Interviewer: The target is a Sel1 repeat family protein from the Rhizobium/Agrobacterium group.

Target sequence: MRLKQIGLGLALALSITFHAQAEDGQVAYDKGDYGSALASWQPLADKGDAASQDNIGSLYALGKGVPQDYAQAIGWFAKAADQGLPKAQFHLGYAYLRGDGVTRDRNMAIAWFRKAAAQGYAPAQSILDQMN

Starting nanobody sequence: EVQLVESGGGLVQPGGSLRLSCAASGFDLDVYDMSWVRQAPGKGLEWVATISIDIDAKDYVDSVKGRFTISRDNAKKSLYLQMNSLRAEDTAVYYCARENVVRREIDYRGQGTLVTVSS

Predicted structure:
Amino acid sequence: MRLKQIGLGLALALSITFHAQAEDGQVAYDKGDYGSALASWQPLADKGDAASQDNIGSLYALGKGVPQDYAQAIGWFAKAADQGLPKAQFHLGYAYLRGDGVTRDRNMAIAWFRKAAAQGYAPAQSILDQMN
Amino acid sequence: EVQLVESGGGLVQPGGSLRLSCAASGFDLDVYDMSWVRQAPGKGLEWVATISIDIDAKDYVDSVKGRFTISRDNAKKSLYLQMNSLRAEDTAVYYCARENVVRREIDYRGQGTLVTVSS
């Protein structure tokens, strides 16, 4: 969506600001500046932005900009997954399949993969197919 | 039909670089864990590197950390291994491999490409 009129409402202006801050986090991440990426995403994630919550979970899962901590990663992925973000549902399913930060649980992994796959998330469907 | 075709091998001097490519067909590359494995003359298979479908996770055997980089280009259906600072012990046939993520096993492997590191 492109917004060209200055007279747009405050809610629209705030939405544009949140998009810019999320993009700043991605730009920093792509440059390897994970501290700046976290700083950009954290306020958005605290306000419930599912994509930012998922991004922070990934920083913890990989130990980028923070010490690696799968338990903390799971906490962030769960927040985003509970909001229905397919990518976060996939990350959570993968964590249960591998036992990363949680006790390995194949049935729990399948349940999360099915939620992501029902939304058309191809990697989740691929893993379900591999489980034959 | 799943096919994996490796290329880019050859003769290179110690300290040199090569980029290996793997063309994938018959499946979507970006929905599987993909690996490079190698077999030195008279030796068994050695895992070299893996790129995971979950997050941008890359893992390497200790002997190649800092020298090799695994990557993929999903649009070109290609997996790559950039090999820098090559050593004689890197001499091997290199195989592109697809993993079954659930069983954590290779289910398909190409025919390999030979890398020879020699003066």
């Amino acid at each position: 969506m492109r917004l060209k009129q200055i007279g747009l409402g405050l809610a629209l202006a705030l939405s544009i600001t949140f998009h810019a801050q999320a993009e700043d986090g991605q730009v920093a991440y792509d440059k390897g500046d994970y501290g700046s990426a976290l700083a950009s995403w954290q306020p958005l994630a605290d306000k419930g932005d599912a994509a930012s919550q998922d991004n922070i979970g990934s920083l913890y899962a990989l130990g980028k900009g923070v010490p690696q901590d799968y338990a903390q990663a799971i906490g962030w992925f769960a927040k985003a997954a509970d909001q229905g973000l397919p990518k976060a549902q996939f990350h959570l399913g993968y964590a249960y399949l591998r036992g990363d930060g949680v006790t390995r649980d194949r049935n729990m992994a399948i349940a999360w993969f099915r939620k992501a796959a029902a939304q058309g998330y191809a990697p989740a469907q691929s893993i379900l197919d591999q489980m034959n | 039909e799943v096919q994996l075709v490796e290329s880019g091998g050859g003769l290179v001097q110690p300290g040199g670089s090569l980029r290996l490519s793997c063309a994938a067909s018959g499946f979507d590359l970006d929905v599987y864990d993909m690996s490079w494995v190698r077999q030195a003359p008279g030796k068994g298979l050695e895992w070299v590197a893996t790129i995971s479908i979950d997050i941008d996770a890359k893992d390497y055997v200790d002997s190649v950390k800092g020298r090799f980089t695994i990557s993929r280009d999903n649009a070109k259906k290609s997996l790559y291994l950039q090999m820098n600072s090559l050593r004689a012990e890197d001499t091997a046939v290199y195989y592109c491999a697809r993993e079954n993520v659930v069983r954590r096993e290779i289910d398909y492997r190409g025919q390999g490409t030979l890398v020879t590191v020699s003066s």

All structures and outcomes here are computed predictions, not measurements. How does the first round, D30Y/R104P, fare?

Designer: It scores below the parent sequence and is dropped. Binder Asp30 has no steady partner, while binder Arg104 lies against target Arg98. The variant cannot be placed reliably on the target, and this round cannot separate the two substitutions.

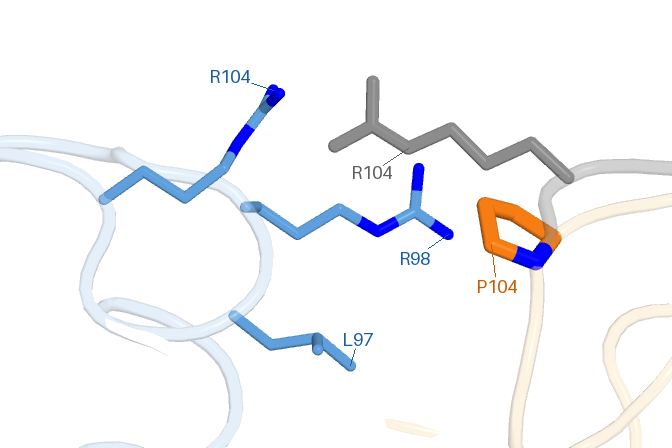
R104P is overlaid on the parent pose near target Leu97, Arg98 and Arg104, with the old side chain gray, the new one orange and target residues blue. The close-ups each come from a single predicted structure, whose polar contacts are dashed; the text goes by what most predictions agree on, which may be fewer bonds.

Interviewer: What about S52P/D56N, in CDR2?

Designer: This is expected to be a weaker binder. Binder Ser52 hydrogen-bonds to target Tyr94, and Asp56 only grazes target Leu62 and Lys64. Proline lacks serine's hydroxyl and restricts the backbone, which may be the cost, but the variant's placement is too uncertain to tell.

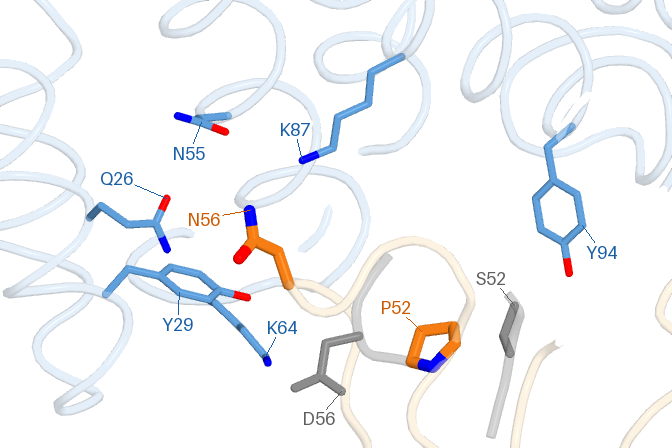
S52P/D56N is shown with target residues including Lys64 and Tyr94.

Interviewer: And S52W/R104Q?

Designer: It scores level with the parent sequence, which stays. Binder Trp52 trades the hydrogen bond to target Tyr94 for packing against target Arg98, and binder Ile53 picks up contact with that tyrosine. Gln104 removes a positive charge near target Arg98 and Arg104, but also most of the packing there. Gains and losses may cancel.

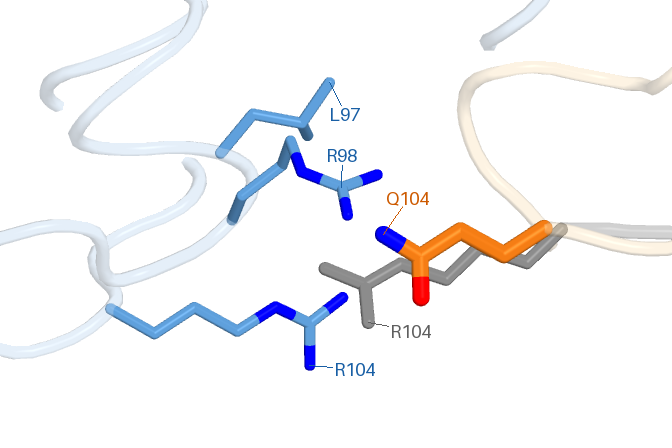
R104Q is shown beside target Leu97, Arg98 and Arg104.

Interviewer: What does Y32F do in CDR1?

Designer: The modelled interface is about as good as before, so tyrosine stays. Either ring rests against target Gln130, suggesting that the hydroxyl adds little.

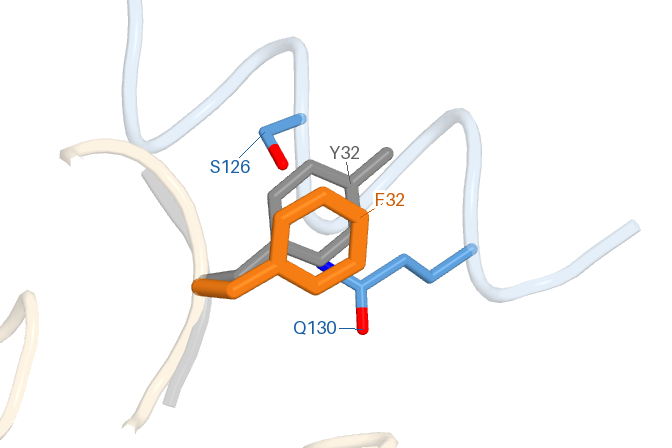
Y32F is shown with target Ser126 and Gln130.

Interviewer: How about V31F/V101H?

Designer: The modelled interface deteriorates. Binder Val31 sits against target Ala122, Pro123 and Ser126, and binder Val101 against target Tyr94. Their backbones hydrogen-bond to target Ser126 and Gln130, respectively. A bulky ring might crowd either close approach, though there is no dependable model of the new contacts.

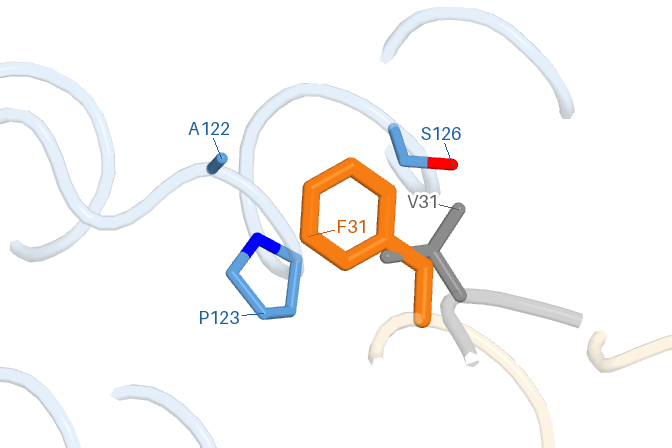
V31F is shown near target Ala122, Pro123 and Ser126.

Interviewer: What happens with I55N?

Designer: It scores about the same and is not kept. Binder Ile55 packs against target Ser58, Leu62 and His91. Asparagine keeps the His91 contact, loses Leu62 and hydrogen-bonds to Ser58, so a polar bond may be compensating for lost hydrophobic contact.

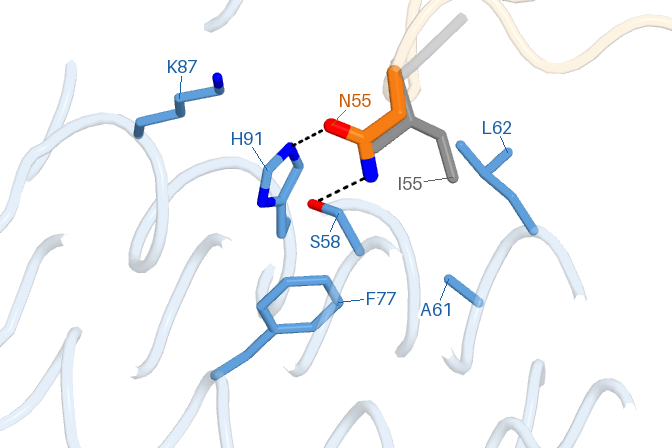
I55N is shown among target residues including Ser58, Leu62 and His91.

Interviewer: And R104P by itself?

Designer: It is expected to be a weaker binder, with no reliable docking arrangement. Proline removes the side chain lying against target Arg98 and constrains CDR3. Since glutamine is tolerated here alongside S52W, backbone restriction seems a likelier cause than loss of the arginine.

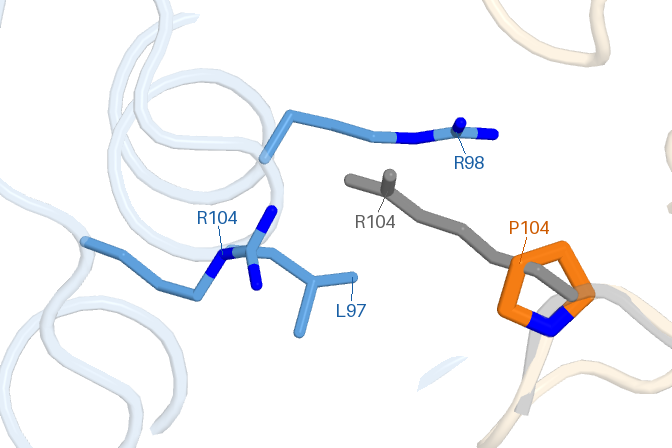
R104P is overlaid on the parent pose beside target Leu97, Arg98 and Arg104.

Interviewer: What of E99L/V101W, also in CDR3?

Designer: The pair scores below the parent sequence. Binder Glu99 only brushes target Gln130, whereas Val101 engages both target Tyr94 and Gln130. The new contacts cannot be resolved. Tryptophan may be too large, as histidine may have been, but neither is tested alone.

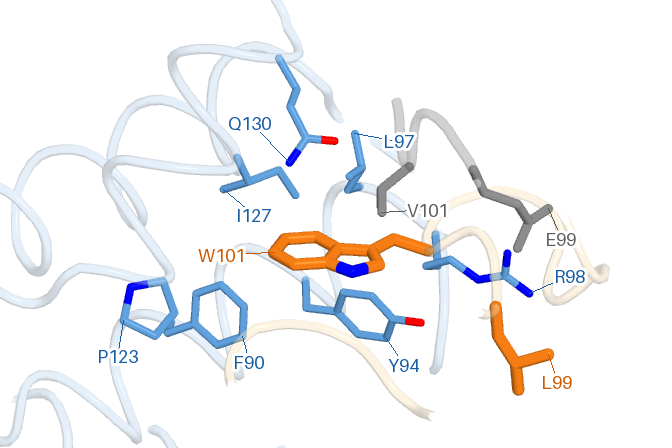
E99L/V101W is shown with target residues including Tyr94, Ile127 and Gln130.

Interviewer: How does D56Y/A57R compare?

Designer: It comes out about even, so the parent sequence stands. Binder Tyr56 remains at the fringe, by target Leu62. Where Ala57 hardly reached the target, Arg57 hydrogen-bonds to target Tyr70 and forms a salt bridge with target Asp100. Binder Ile53 gains target Tyr94, while Ile55 loses target Ser58. The new polar bonds may only repay the cost of shedding water.

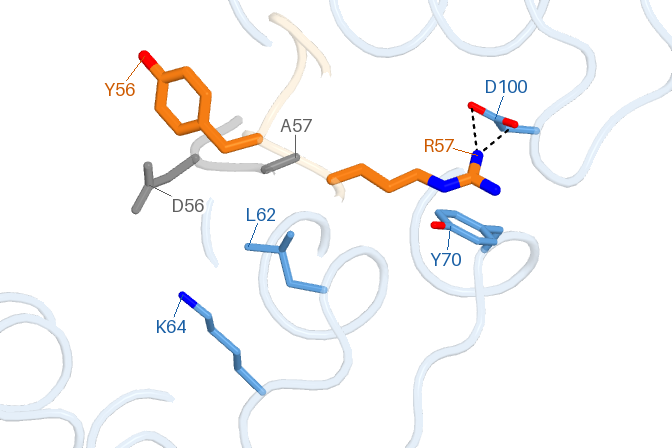
D56Y/A57R is shown with target Leu62, Lys64, Tyr70 and Asp100.

Interviewer: And I53L/I55Q?

Designer: The modelled interface holds steady, and neither is adopted. Binder Leu53 keeps target Phe90 and Ile127 and adds Tyr94. Binder Gln55 preserves the packing with target Ser58, Leu62 and His91 and adds a hydrogen bond to Ser58. The contacts do not explain why these additions bring no benefit.

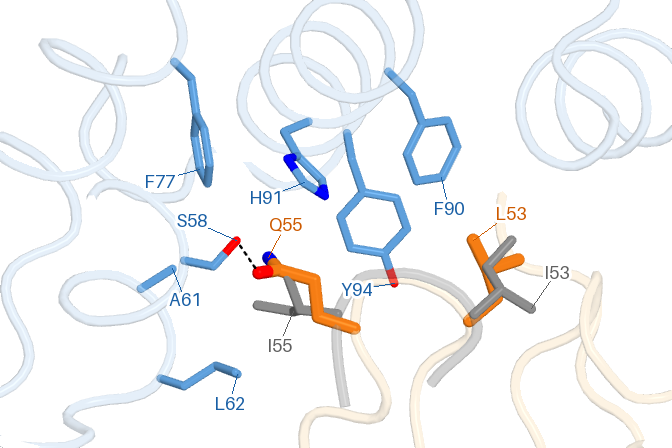
I53L/I55Q is shown with target residues including Ser58, Phe90 and Tyr94.

Interviewer: What does D54L/I55T give?

Designer: It scores much like the parent sequence and is set aside. Binder Asp54 lies against target Phe90 and Tyr94 and hydrogen-bonds to His91; leucine simply packs against His91 and Tyr94. The smaller binder Thr55 only skims target Leu62 and His91. Leucine's hydrophobic surface may offset those losses.

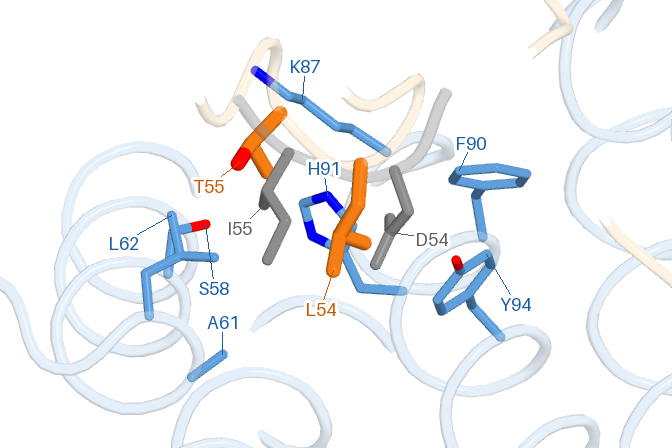
D54L/I55T is shown with target residues including Leu62, His91 and Tyr94.

Interviewer: And I55L?

Designer: It scores far above the parent sequence and takes its place. Binder Leu55 meets the same target residues as isoleucine: Ser58, Leu62 and His91. Binder Ile53 gains target Tyr94, but that also happens in rounds without a gain. The contacts alone therefore do not explain the result. Leucine branches farther from the backbone and may fit these helices more comfortably.

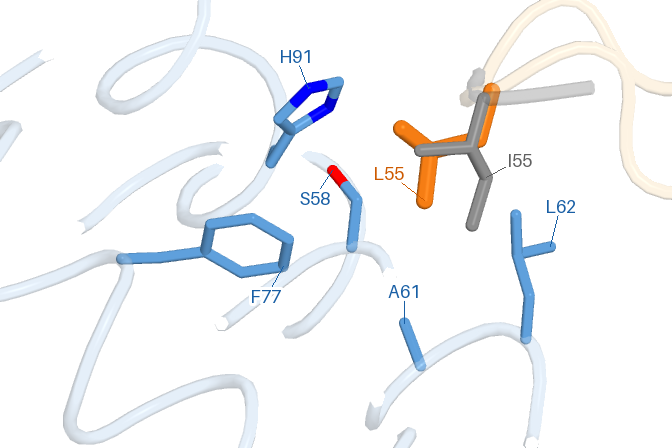
I55L is shown among target Ser58, Ala61, Leu62, Phe77 and His91.

Interviewer: What does Y32F do with Leu55 in place?

Designer: It scores about level and is not kept. The ring still meets target Gln130. Binder Val31 gains target Ala122, Asn100 bonds to the target Gln130 backbone, and the two chains' Arg104 residues are no longer close. Perhaps balancing this, binder Asp33 loses its hydrogen bond to target Tyr94.

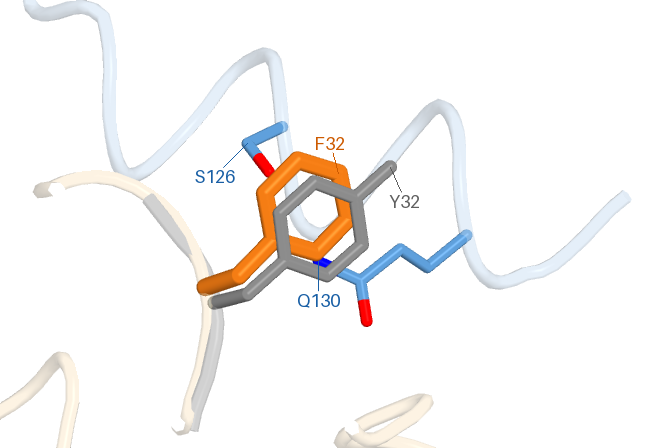
Y32F is shown beside target Ser126 and Gln130.

Interviewer: How about V31L?

Designer: This is expected to be a much stronger binder, and it becomes the parent sequence. Binder Leu31 packs against target Ala122 and Pro123, where valine had Pro123 and Ser126, and the backbone hydrogen bond to Ser126 survives. Binder Asn100 also bonds to the target Gln130 backbone, and Val101 reaches target Ile127. The longer side chain may seat both CDR1 and CDR3 better along this helix.

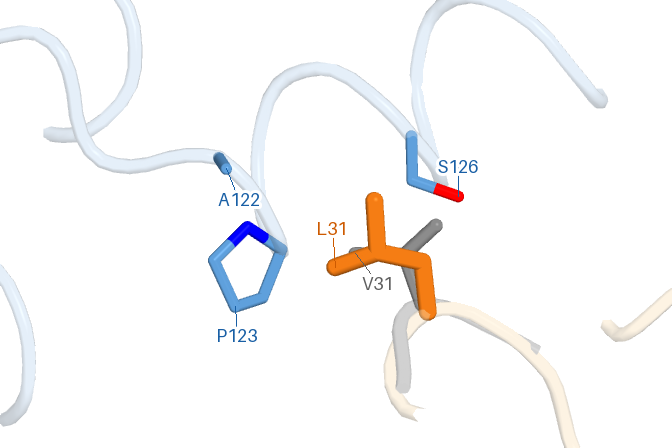
V31L is shown with target Ala122, Pro123 and Ser126.

Interviewer: And Y32F next to Leu31?

Designer: The modelled interface neither improves nor deteriorates appreciably, so Tyr32 remains. Both rings contact target Gln130, and again the hydroxyl appears dispensable.

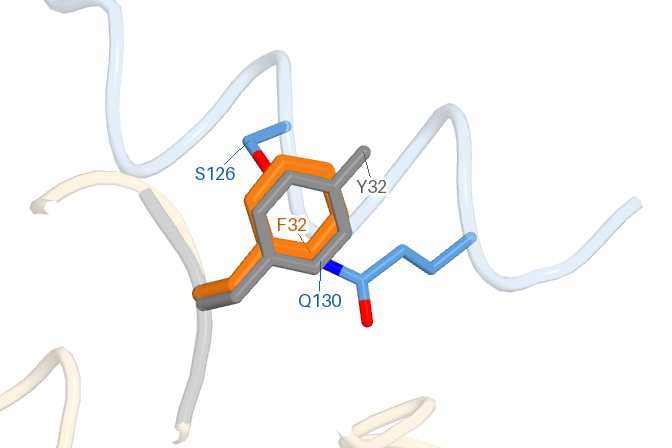
Y32F is shown near target Ser126 and Gln130.

Interviewer: What happens with L31K/I53N?

Designer: It scores far below the parent sequence. Binder Leu31 covers target Ala122 and Pro123, while Ile53 covers target Phe90, Tyr94, Pro123 and Ile127. Charged and polar replacements probably suit this hydrophobic patch poorly. No trustworthy complex emerges, and neither substitution can be blamed individually.

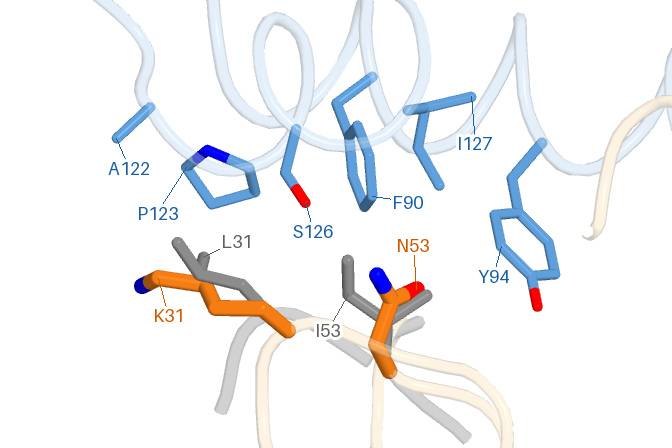
L31K/I53N is shown with target residues including Phe90, Pro123 and Ile127.

Interviewer: What about D54Y?

Designer: The modelled interface deteriorates sharply. Binder Tyr54 gives up aspartate's hydrogen bond to target His91 and packs against target Ser58, Ala61, Leu62, Phe77 and His91 as the nanobody shifts. Binder Leu31 loses target Ala122 and its bond to Ser126, moving to Phe90, Tyr94 and Ile127. Binder Asp33 loses its bond to target Tyr94. The large ring seems to find room by displacing the rest of the interface.

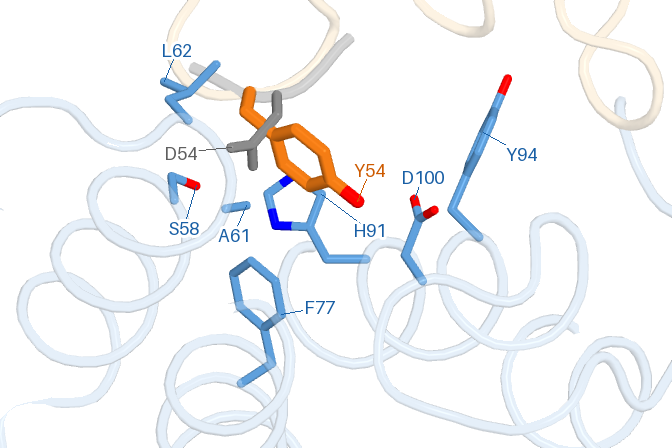
D54Y is shown near target Leu62, Phe77 and His91, with the old binder overlaid on the new pose.

Interviewer: And Y32F/D33N?

Designer: The modelled interface improves, and both substitutions are kept. Binder Phe32 still meets target Gln130. Asn33 retains the hydrogen bond to target Tyr94 but loses the salt bridge to target Arg98. Y32F alone is neutral on this same parent sequence, which points to D33N, by itself or together with Phe32. The contacts do not explain the gain, though a neutral amide may be cheaper to bury.

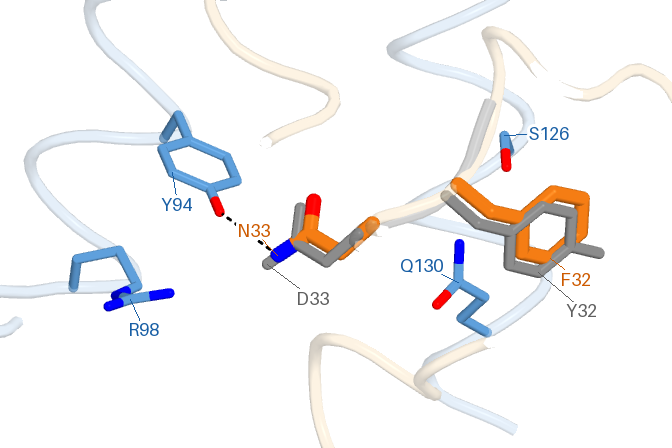
Y32F/D33N is shown with target Tyr94, Arg98, Ser126 and Gln130.

Interviewer: Which variant ranks highest overall?

Designer: The one carrying V31L/Y32F/D33N/I55L. It scores far above the start, and its interface is predicted with confidence.

Its sequence is: EVQLVESGGGLVQPGGSLRLSCAASGFDLDLFNMSWVRQAPGKGLEWVATISIDLDAKDYVDSVKGRFTISRDNAKKSLYLQMNSLRAEDTAVYYCARENVVRREIDYRGQGTLVTVSS

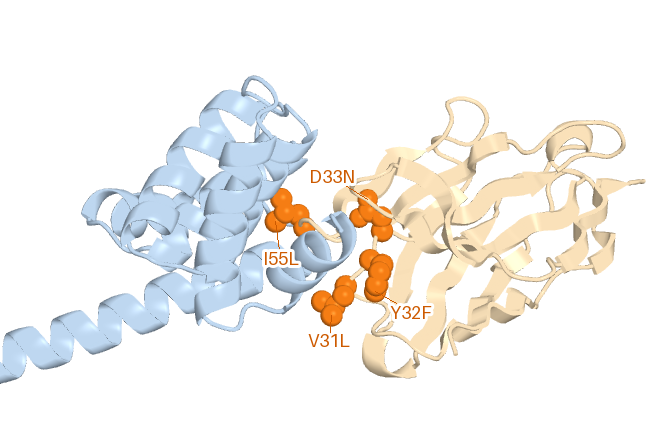
The whole complex is shown with the target pale blue, the binder pale orange and the V31L/Y32F/D33N/I55L side chains as orange spheres.

Interviewer: What does this target want from a binder?

Designer: The predictions favor well-shaped aliphatic side chains against its helices. The clearest cases are binder Leu31, on target Ala122 and Pro123, and binder Leu55, on target Ser58, Leu62 and His91. Binder Ile53 covers the patch around target Phe90 and Ile127. In CDR3, Val101 and Val102 span target Tyr94, Ile127, Gln130 and Met131, and either tyrosine or phenylalanine at binder position 32 serves against that glutamine.

Around this packing, they favor compact hydrogen-bonding groups: binder Asn33 and Ser52 for target Tyr94, binder Asp54 for target His91, and binder Asn100 for the target Gln130 backbone. The binder's backbone adds bonds from positions 31 and 101. Extra hydrogen bonds or salt bridges do not automatically help.

They disfavor proline at binder position 104 and tyrosine at 54. With less certainty, because these come in pairs, they also argue against proline at 52, rings at 31 and 101, and charged or polar residues at 31 and 53.